# Mutations at the interface between a minibinder and RecX

The target was the regulatory protein RecX from Allisonella histaminiformans.

Target sequence: MKKTTNKKAFDAALSMLGYRSYSETEIRTKLRRKGYEEEKIAEAIDRLIQYGYLNDRVLGDEVFEAIKNKGIYGDAYIHRKLAQRGLSSDRHLSRGEEETAARRILEAKIRVSPEAAGNPKRLAGFLVRRGFPVYLIMDILTDYTACEENEPW

Starting binder sequence: MKFEESGNGQTRKSYERLLRHLLPNLIEINIVENETIFLKFSKEISEEDKKKLEKFWKFLKLMFGDNYKAIKMVKDSKNTVTFYFIPKN

The two are predicted to dock like this:
């Protein structure tokens, strides 16, 4: 038996939103877990959007900026995190913002694990997982190593 | 380290994307895993592209140098370059 004629899905969702911001997808999932019927969930979501309690566009931009402000992630990481929550944003990191973040987290990694400085494959994998593009990783890692073999030219 | 060891088809596609981004005049990329990377340009390789190729060569040596006896970059013609991954034995 699905829950409950005594508490509407709308009121349950509104109570959740009082504690933190959720995407439409997240609210739908939480209402489904509480046993509400899909039709009642859809009605609640529509009302929440209509009244301005849900706005995935605004939330997506806010989450983008929050992750950006940590200053240690690449653009792809932020958009992957947004997608995991059912969100999107038209915002992107600039090339300079990505480079600053990549160098910052690389320095922190080496500070915590000094032996990593001698393991460029480990550093590359670390930066890939943080969402940095390979061309940036190549630029950063090759700056630290001089190779004087210029055989073809 | 070999391309398949560092990743599946994703690693190869990642390097193809890198090359296309780095070298906009490329018209052909042919990767034979653990053996060669062949590159063909639409025109004679510019001085700017030569510098980018040298940076890519350094990157290959950083990522895979321990897996091979040598990684060689050879200009096959005015508009083609091949990277060779020389096995240790």

All structures and effects on binding described here were computed from predicted models of the interface, and none was measured.

## The binder's helices

In round 1, once L18F+K55Q was made, the predicted interaction with the target was severely undermined. L18, on the binder's first helix, had rested against target V134 and Y135. K55, on its second helix, had lain along target M138 and T142 and formed a salt bridge with D139. Phenylalanine may have crowded the first site, and glutamine lacks the charge for the second, but the variant could not be placed reliably on the target and neither explanation was tested alone.

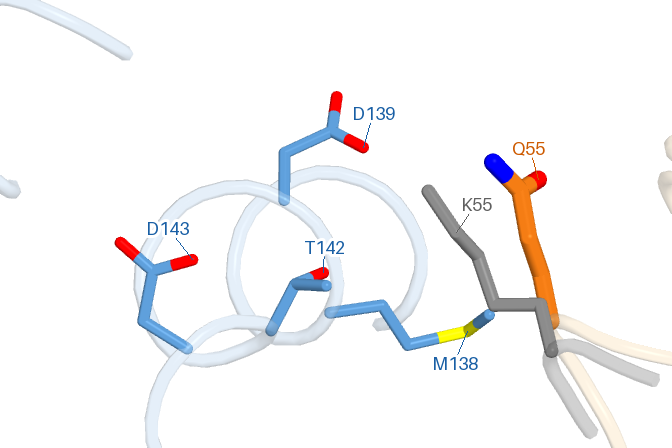
K55Q near target M138, D139, T142 and D143, with the old side chain gray, the new one orange and target residues blue. Only one of the repeated predictions is pictured each time, with dashes for its possible hydrogen bonds; a bond that most other predictions lack is treated as absent in the text.

In round 2, F59L+K75L was strongly detrimental to predicted binding and left the binder's position uncertain. The ring of F59, in helix 2, had covered target V134, M138 and T142, a largely nonpolar patch that the smaller leucine might fill less well. K75, on the binder's third strand, had touched target W153, and its replacement could also have contributed.

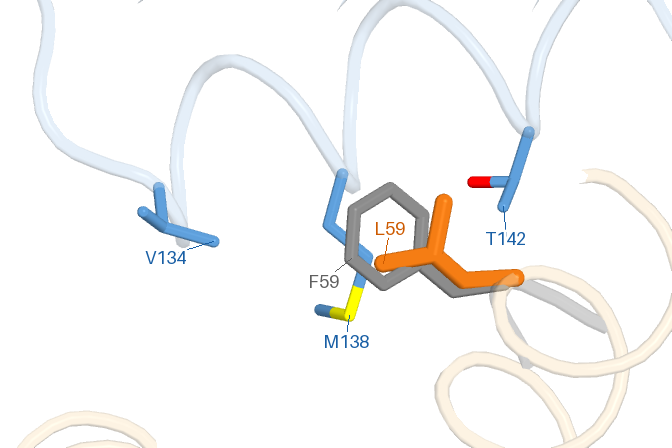
F59L, laid onto the earlier design's pose, with target V134, M138 and T142.

Round 3 introduced K55N+W57Y+M63Q, a steep regression from the starting design in modelled binding. No dependable complex emerged. All three positions lay in helix 2, where W57 had met target N150 and P152, and M63 had met target P120, K121 and A124. The variant again removed the charge at position 55, while shrinking an aromatic surface and putting a polar amide in a mostly nonpolar site.

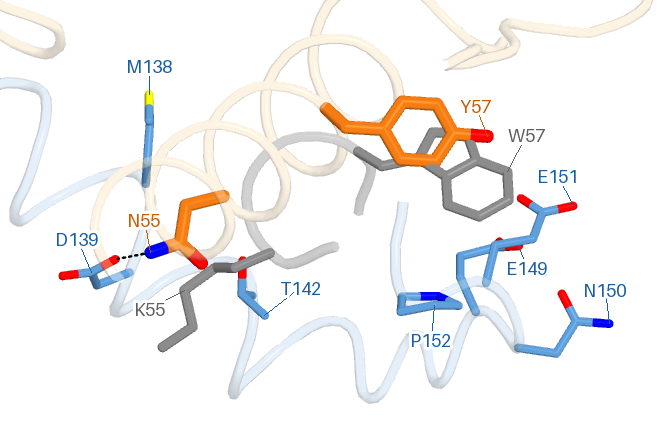
K55N and W57Y near target M138, D139, T142 and E149 through P152.

According to the prediction, K58F+M63Y in round 4 made the binder far worse at holding the target. K58 had lain against target T142 and C147, near the start of the target's C-terminal tail. Both mutations exchanged a flexible chain for a rigid ring, which may have fitted poorly, although the model was too uncertain to show a particular clash.

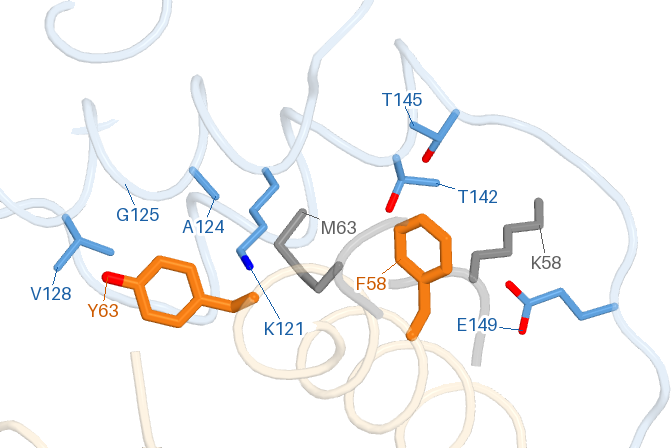
M63Y and K58F with target K121, A124, G125, V128, T142, T145 and E149.

In round 5, E54A+K58Y+L62S pushed predicted binding sharply downward, with no trustworthy binding position. Binder E54 had touched and hydrogen-bonded to target W153, while L62 had nestled among target P120, L141, T142 and T145. Alanine could not supply that side-chain hydrogen bond, position 58 again carried a ring, and the small, polar serine would probably have left the leucine's site underfilled.

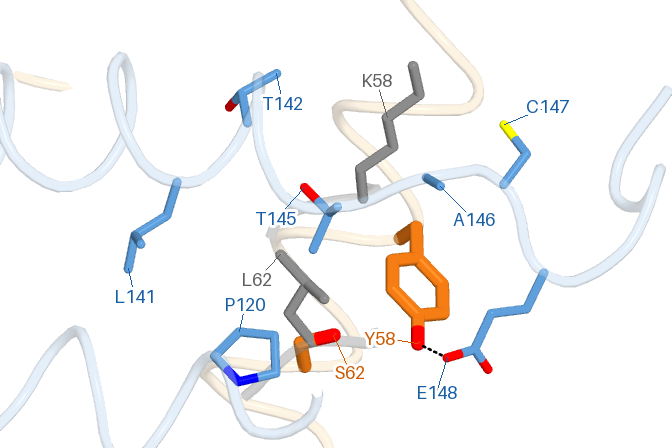
K58Y and L62S beside target P120, L141, T142 and T145 through E148.

In round 6, the computed effect of K50R+K55E+L62P on binding was a large reduction, again without a well-defined complex. Arginine conserved the charge of binder K50, a neighbour of target W153. The other mutations were harsher: glutamate put a negative charge where target D139 had paired with a positive one, and proline tends to break helices. The starting design remained the best so far.

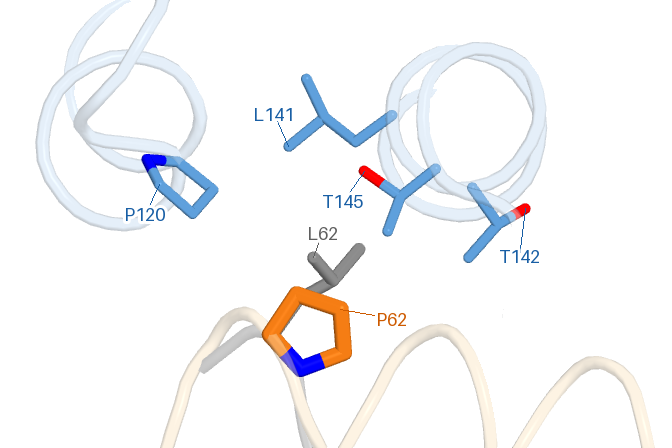
L62P, laid onto the earlier design's pose, with target P120, L141, T142 and T145.

## The target's tail and nonpolar face

In round 7, once N8I+E54K was made, the predicted interaction was strengthened. N8, in a binder loop, had made no lasting contact, whereas isoleucine settled against target A124 and G125. K54 gave up the glutamate's contacts with target W153 and formed a salt bridge with E151. Elsewhere, binder K50 gained a hydrogen bond to the W153 backbone, and W57 lost contact with target N150. Added nonpolar surface and a positive charge facing the acidic tail were both plausible benefits, and both mutations were carried forward.

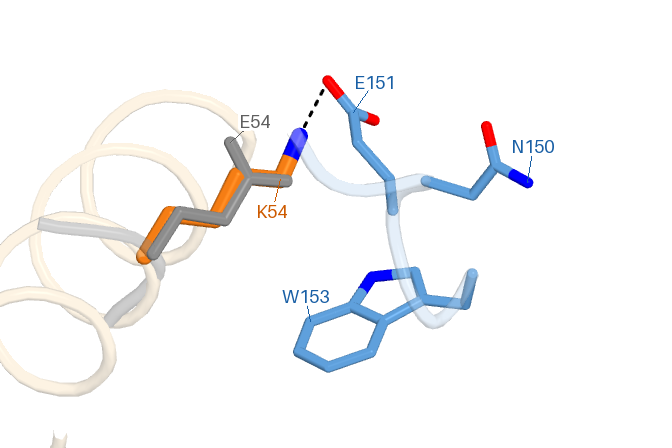
E54K with target N150, E151 and W153.

In round 8, L22K+F56H+L62P was highly detrimental to modelled binding relative to this new design. Binder L22 had leaned on target M138, and F56 had grazed the same methionine. The variant, which could not be positioned with confidence, brought a charge and a more polar ring to that hydrophobic spot and repeated the proline in helix 2. Any of these could have been responsible.

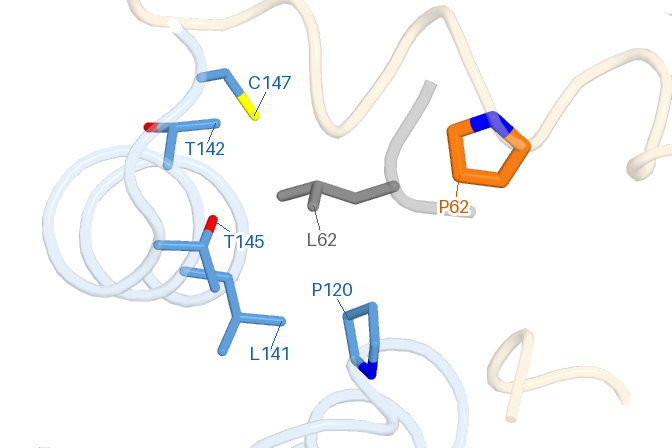
L62P, laid onto the earlier design's pose, with target P120, L141, T142, T145 and C147.

Round 9 introduced H21Y+M73L+K75P, a predicted improvement on the best design so far. In helix 1, Y21 kept the histidine's contact with target Y135 and added a hydrogen bond to target R95. On strand 3, L73 preserved the methionine's contacts with target P152 and W153, while P75 touched both, where lysine had reached only W153. Compact nonpolar side chains may have suited these two rings. Binder K54 also regained contact with W153 and took over the backbone hydrogen bond from K50, and W57 met target E151. The mutations were retained together, their separate contributions unknown.

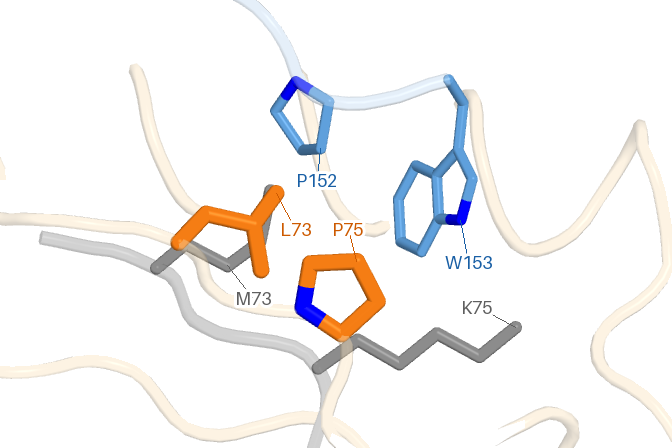
M73L and K75P with target P152 and W153.

According to the prediction, K50V+W57N+L62E in round 10 made the binder much worse at holding the target, and its placement became unreliable. Shortening K50 and W57 may have withdrawn support from target W153, E151 and P152. Glutamate at position 62 would also have set a charge against target P120, L141 and T142, where leucine had offered a nonpolar surface.

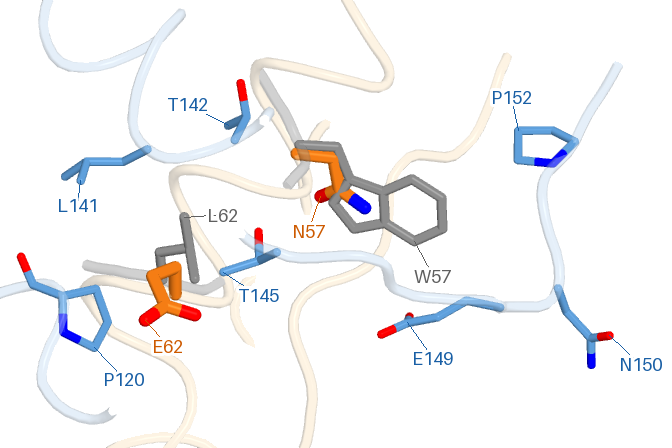
L62E and W57N, laid onto the earlier design's pose, with target P120, L141, T142, T145, E149, N150 and P152.

In round 11, I8F+F59G+V81L drove computed binding far downward, leaving no credible arrangement of the two proteins. Binder I8 had by then lain against target A124 and V128, and V81, on strand 4, against target W153; both were enlarged. Glycine removed the entire F59 side chain from target V134 and M138 and probably destabilized helix 2. As in round 2, a smaller residue at position 59 accompanied a large loss, but never as the sole mutation.

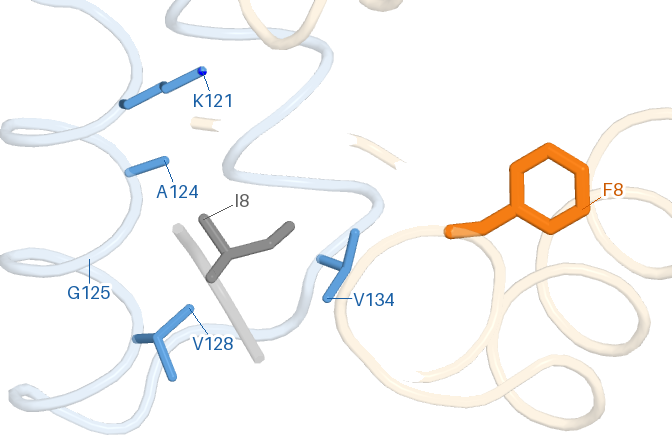
I8F, laid onto the earlier design's pose, with target K121, A124, G125, V128 and V134.

In round 12, the predicted effect of G7K+M63F, judged against the best design so far, was a severe reduction in binding. The binder's loop residue G7 had only skimmed target K121 and G125, so lysine may have added unwelcome bulk and like charge. M63 had touched target P120, K121 and A124, with a backbone hydrogen bond to K121. No new contacts could be trusted, but the failures involving glutamine, tyrosine and phenylalanine were consistent with this site preferring a flexible, nonpolar chain.

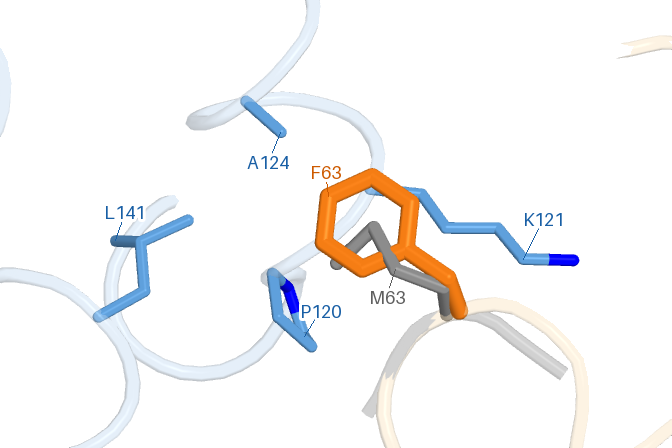
M63F with target P120, K121, A124 and L141.

In round 13, once G9M+S14T+W57S was made, the modelled interaction was strengthened. Neither G9 in the binder's loop nor S14 in helix 1 had engaged the target consistently. M9 now spread across target A124, V128 and V134, and T14 reached V134, extending coverage of the nonpolar face. S57 exchanged the tryptophan's contacts with target E151 and P152 for a hydrogen bond to E151, so a large ring there was dispensable in this setting.

Neighbouring binder residues shifted as well. K61 formed a salt bridge with target E151 as K54 lost its own, and K55 recovered its contact with target M138 and its salt bridge with D139. I8 let go of target A124, and Q10 of V134. All three mutations were carried forward, with none individually credited.

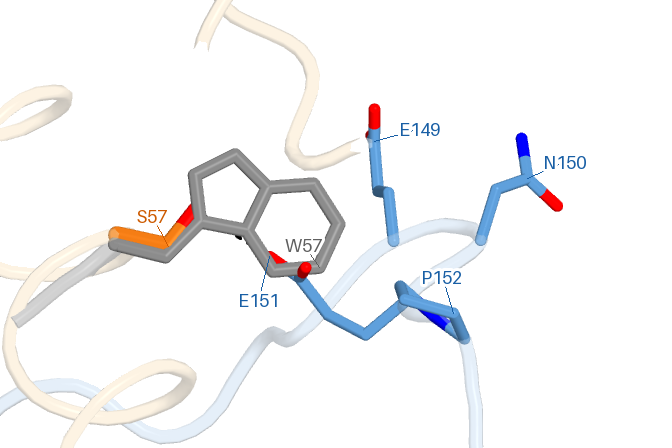
W57S with target E149, N150, E151 and P152.

## The periphery of the interface

In round 14, Q10N+D49E+A70S was essentially neutral for predicted binding. Loop position 10 only brushed target K121 with either side chain, and positions 49 in helix 2 and 70 in strand 3 stayed out of regular contact. Binder K61 gained a salt bridge with target E149, while L62 lost contact with target T145. These conservative mutations were not kept.

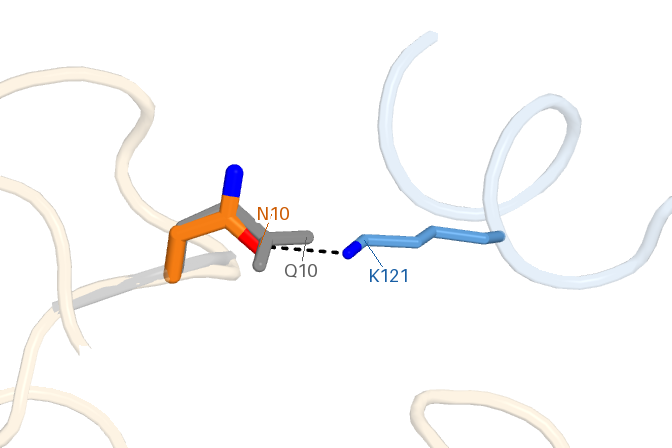
Q10N with target K121.

Round 15 introduced K43E+D49E, which brought no appreciable change in computed binding from the best design so far. Neither the binder's loop position 43 nor position 49 engaged the target steadily before or after, which probably explained why even a charge reversal was tolerated. Binder K55 came to rest against target D139, but the round 13 design remained the best.

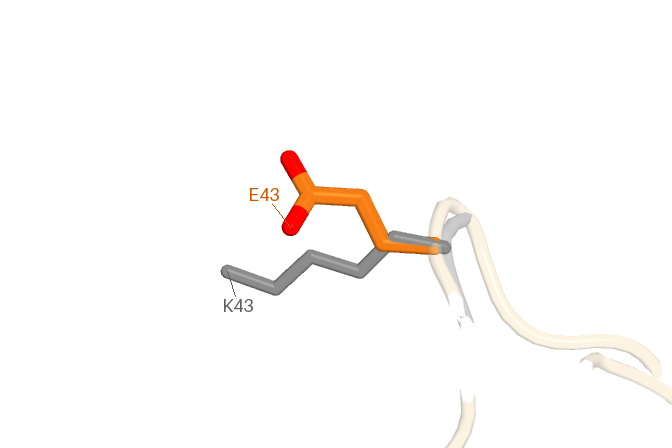
K43E, with no target residue close enough to be drawn.

According to the prediction, R17D+L23F in round 16 made the binder better at holding the target, and both mutations were kept. Neither position 17 in helix 1 nor position 23 in a loop made persistent target contact with either side chain. The only gain was the contact between binder K55 and target D139, which had also appeared in the neutral round 15, so the contacts did not explain the improvement.

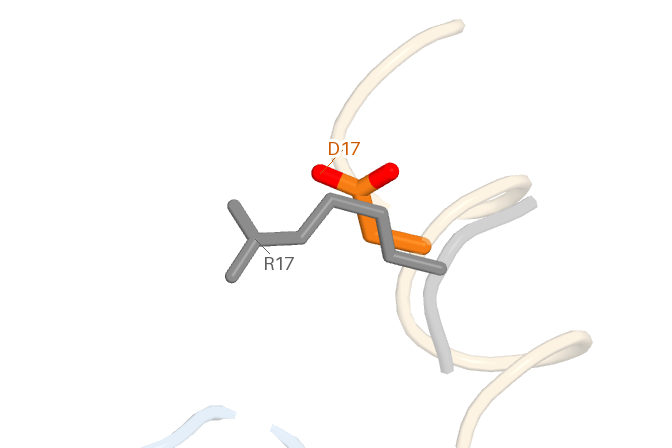
R17D, with no target residue close enough to be drawn.

## The interface as a whole

The round 16 design was the best overall, with a confidently modelled interface and far better predicted binding than the start. It carried N8I+G9M+S14T+R17D+H21Y+L23F+E54K+W57S+M73L+K75P.

Final binder sequence: MKFEESGIMQTRKTYEDLLRYLFPNLIEINIVENETIFLKFSKEISEEDKKKLKKFSKFLKLMFGDNYKAIKLVPDSKNTVTFYFIPKN

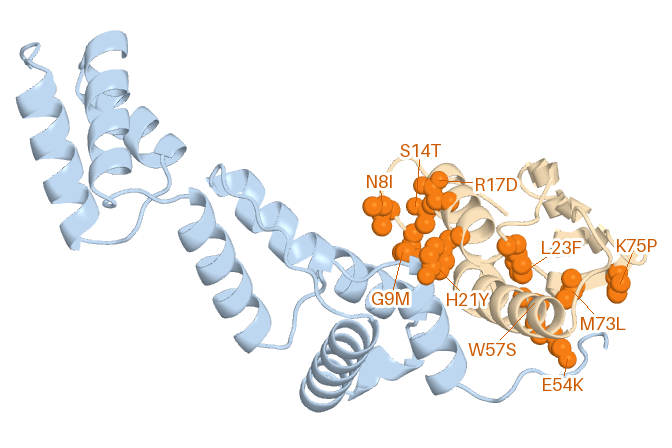
The final complex, with the target pale blue, the binder pale orange and side chains that differ from the start as orange spheres.

The predictions favored broad nonpolar coverage of the target's helices. Binder F59 covered target V134, M138 and T142, L62 covered P120, L141 and T142, and M63 covered P120, K121 and A124. Binder L18, Y21, L22 and F56 surrounded target V134, Y135 and M138, although Y21 no longer hydrogen-bonded to R95. Binder I8, M9 and T14 extended the surface over target A124, V128 and V134.

Toward the acidic residues and tail, the predictions favored lysines and hydrogen-bond donors. In the final model, binder K55 touched target D139 and formed a salt bridge with D143, and K58 hydrogen-bonded to the backbone of target T142, T145 and A146. Binder K54, S57 and K61 converged on target E151, while K50, L53, L73, P75 and V81 enclosed the target's P152 and W153.

The predictions disfavored variants that removed the positive charge at binder position 55, placed rings at 58 or 63, shrank F59, or put serine, glutamate or proline at 62. Because every round combined mutations, these preferences were inferred from patterns rather than established for individual residues.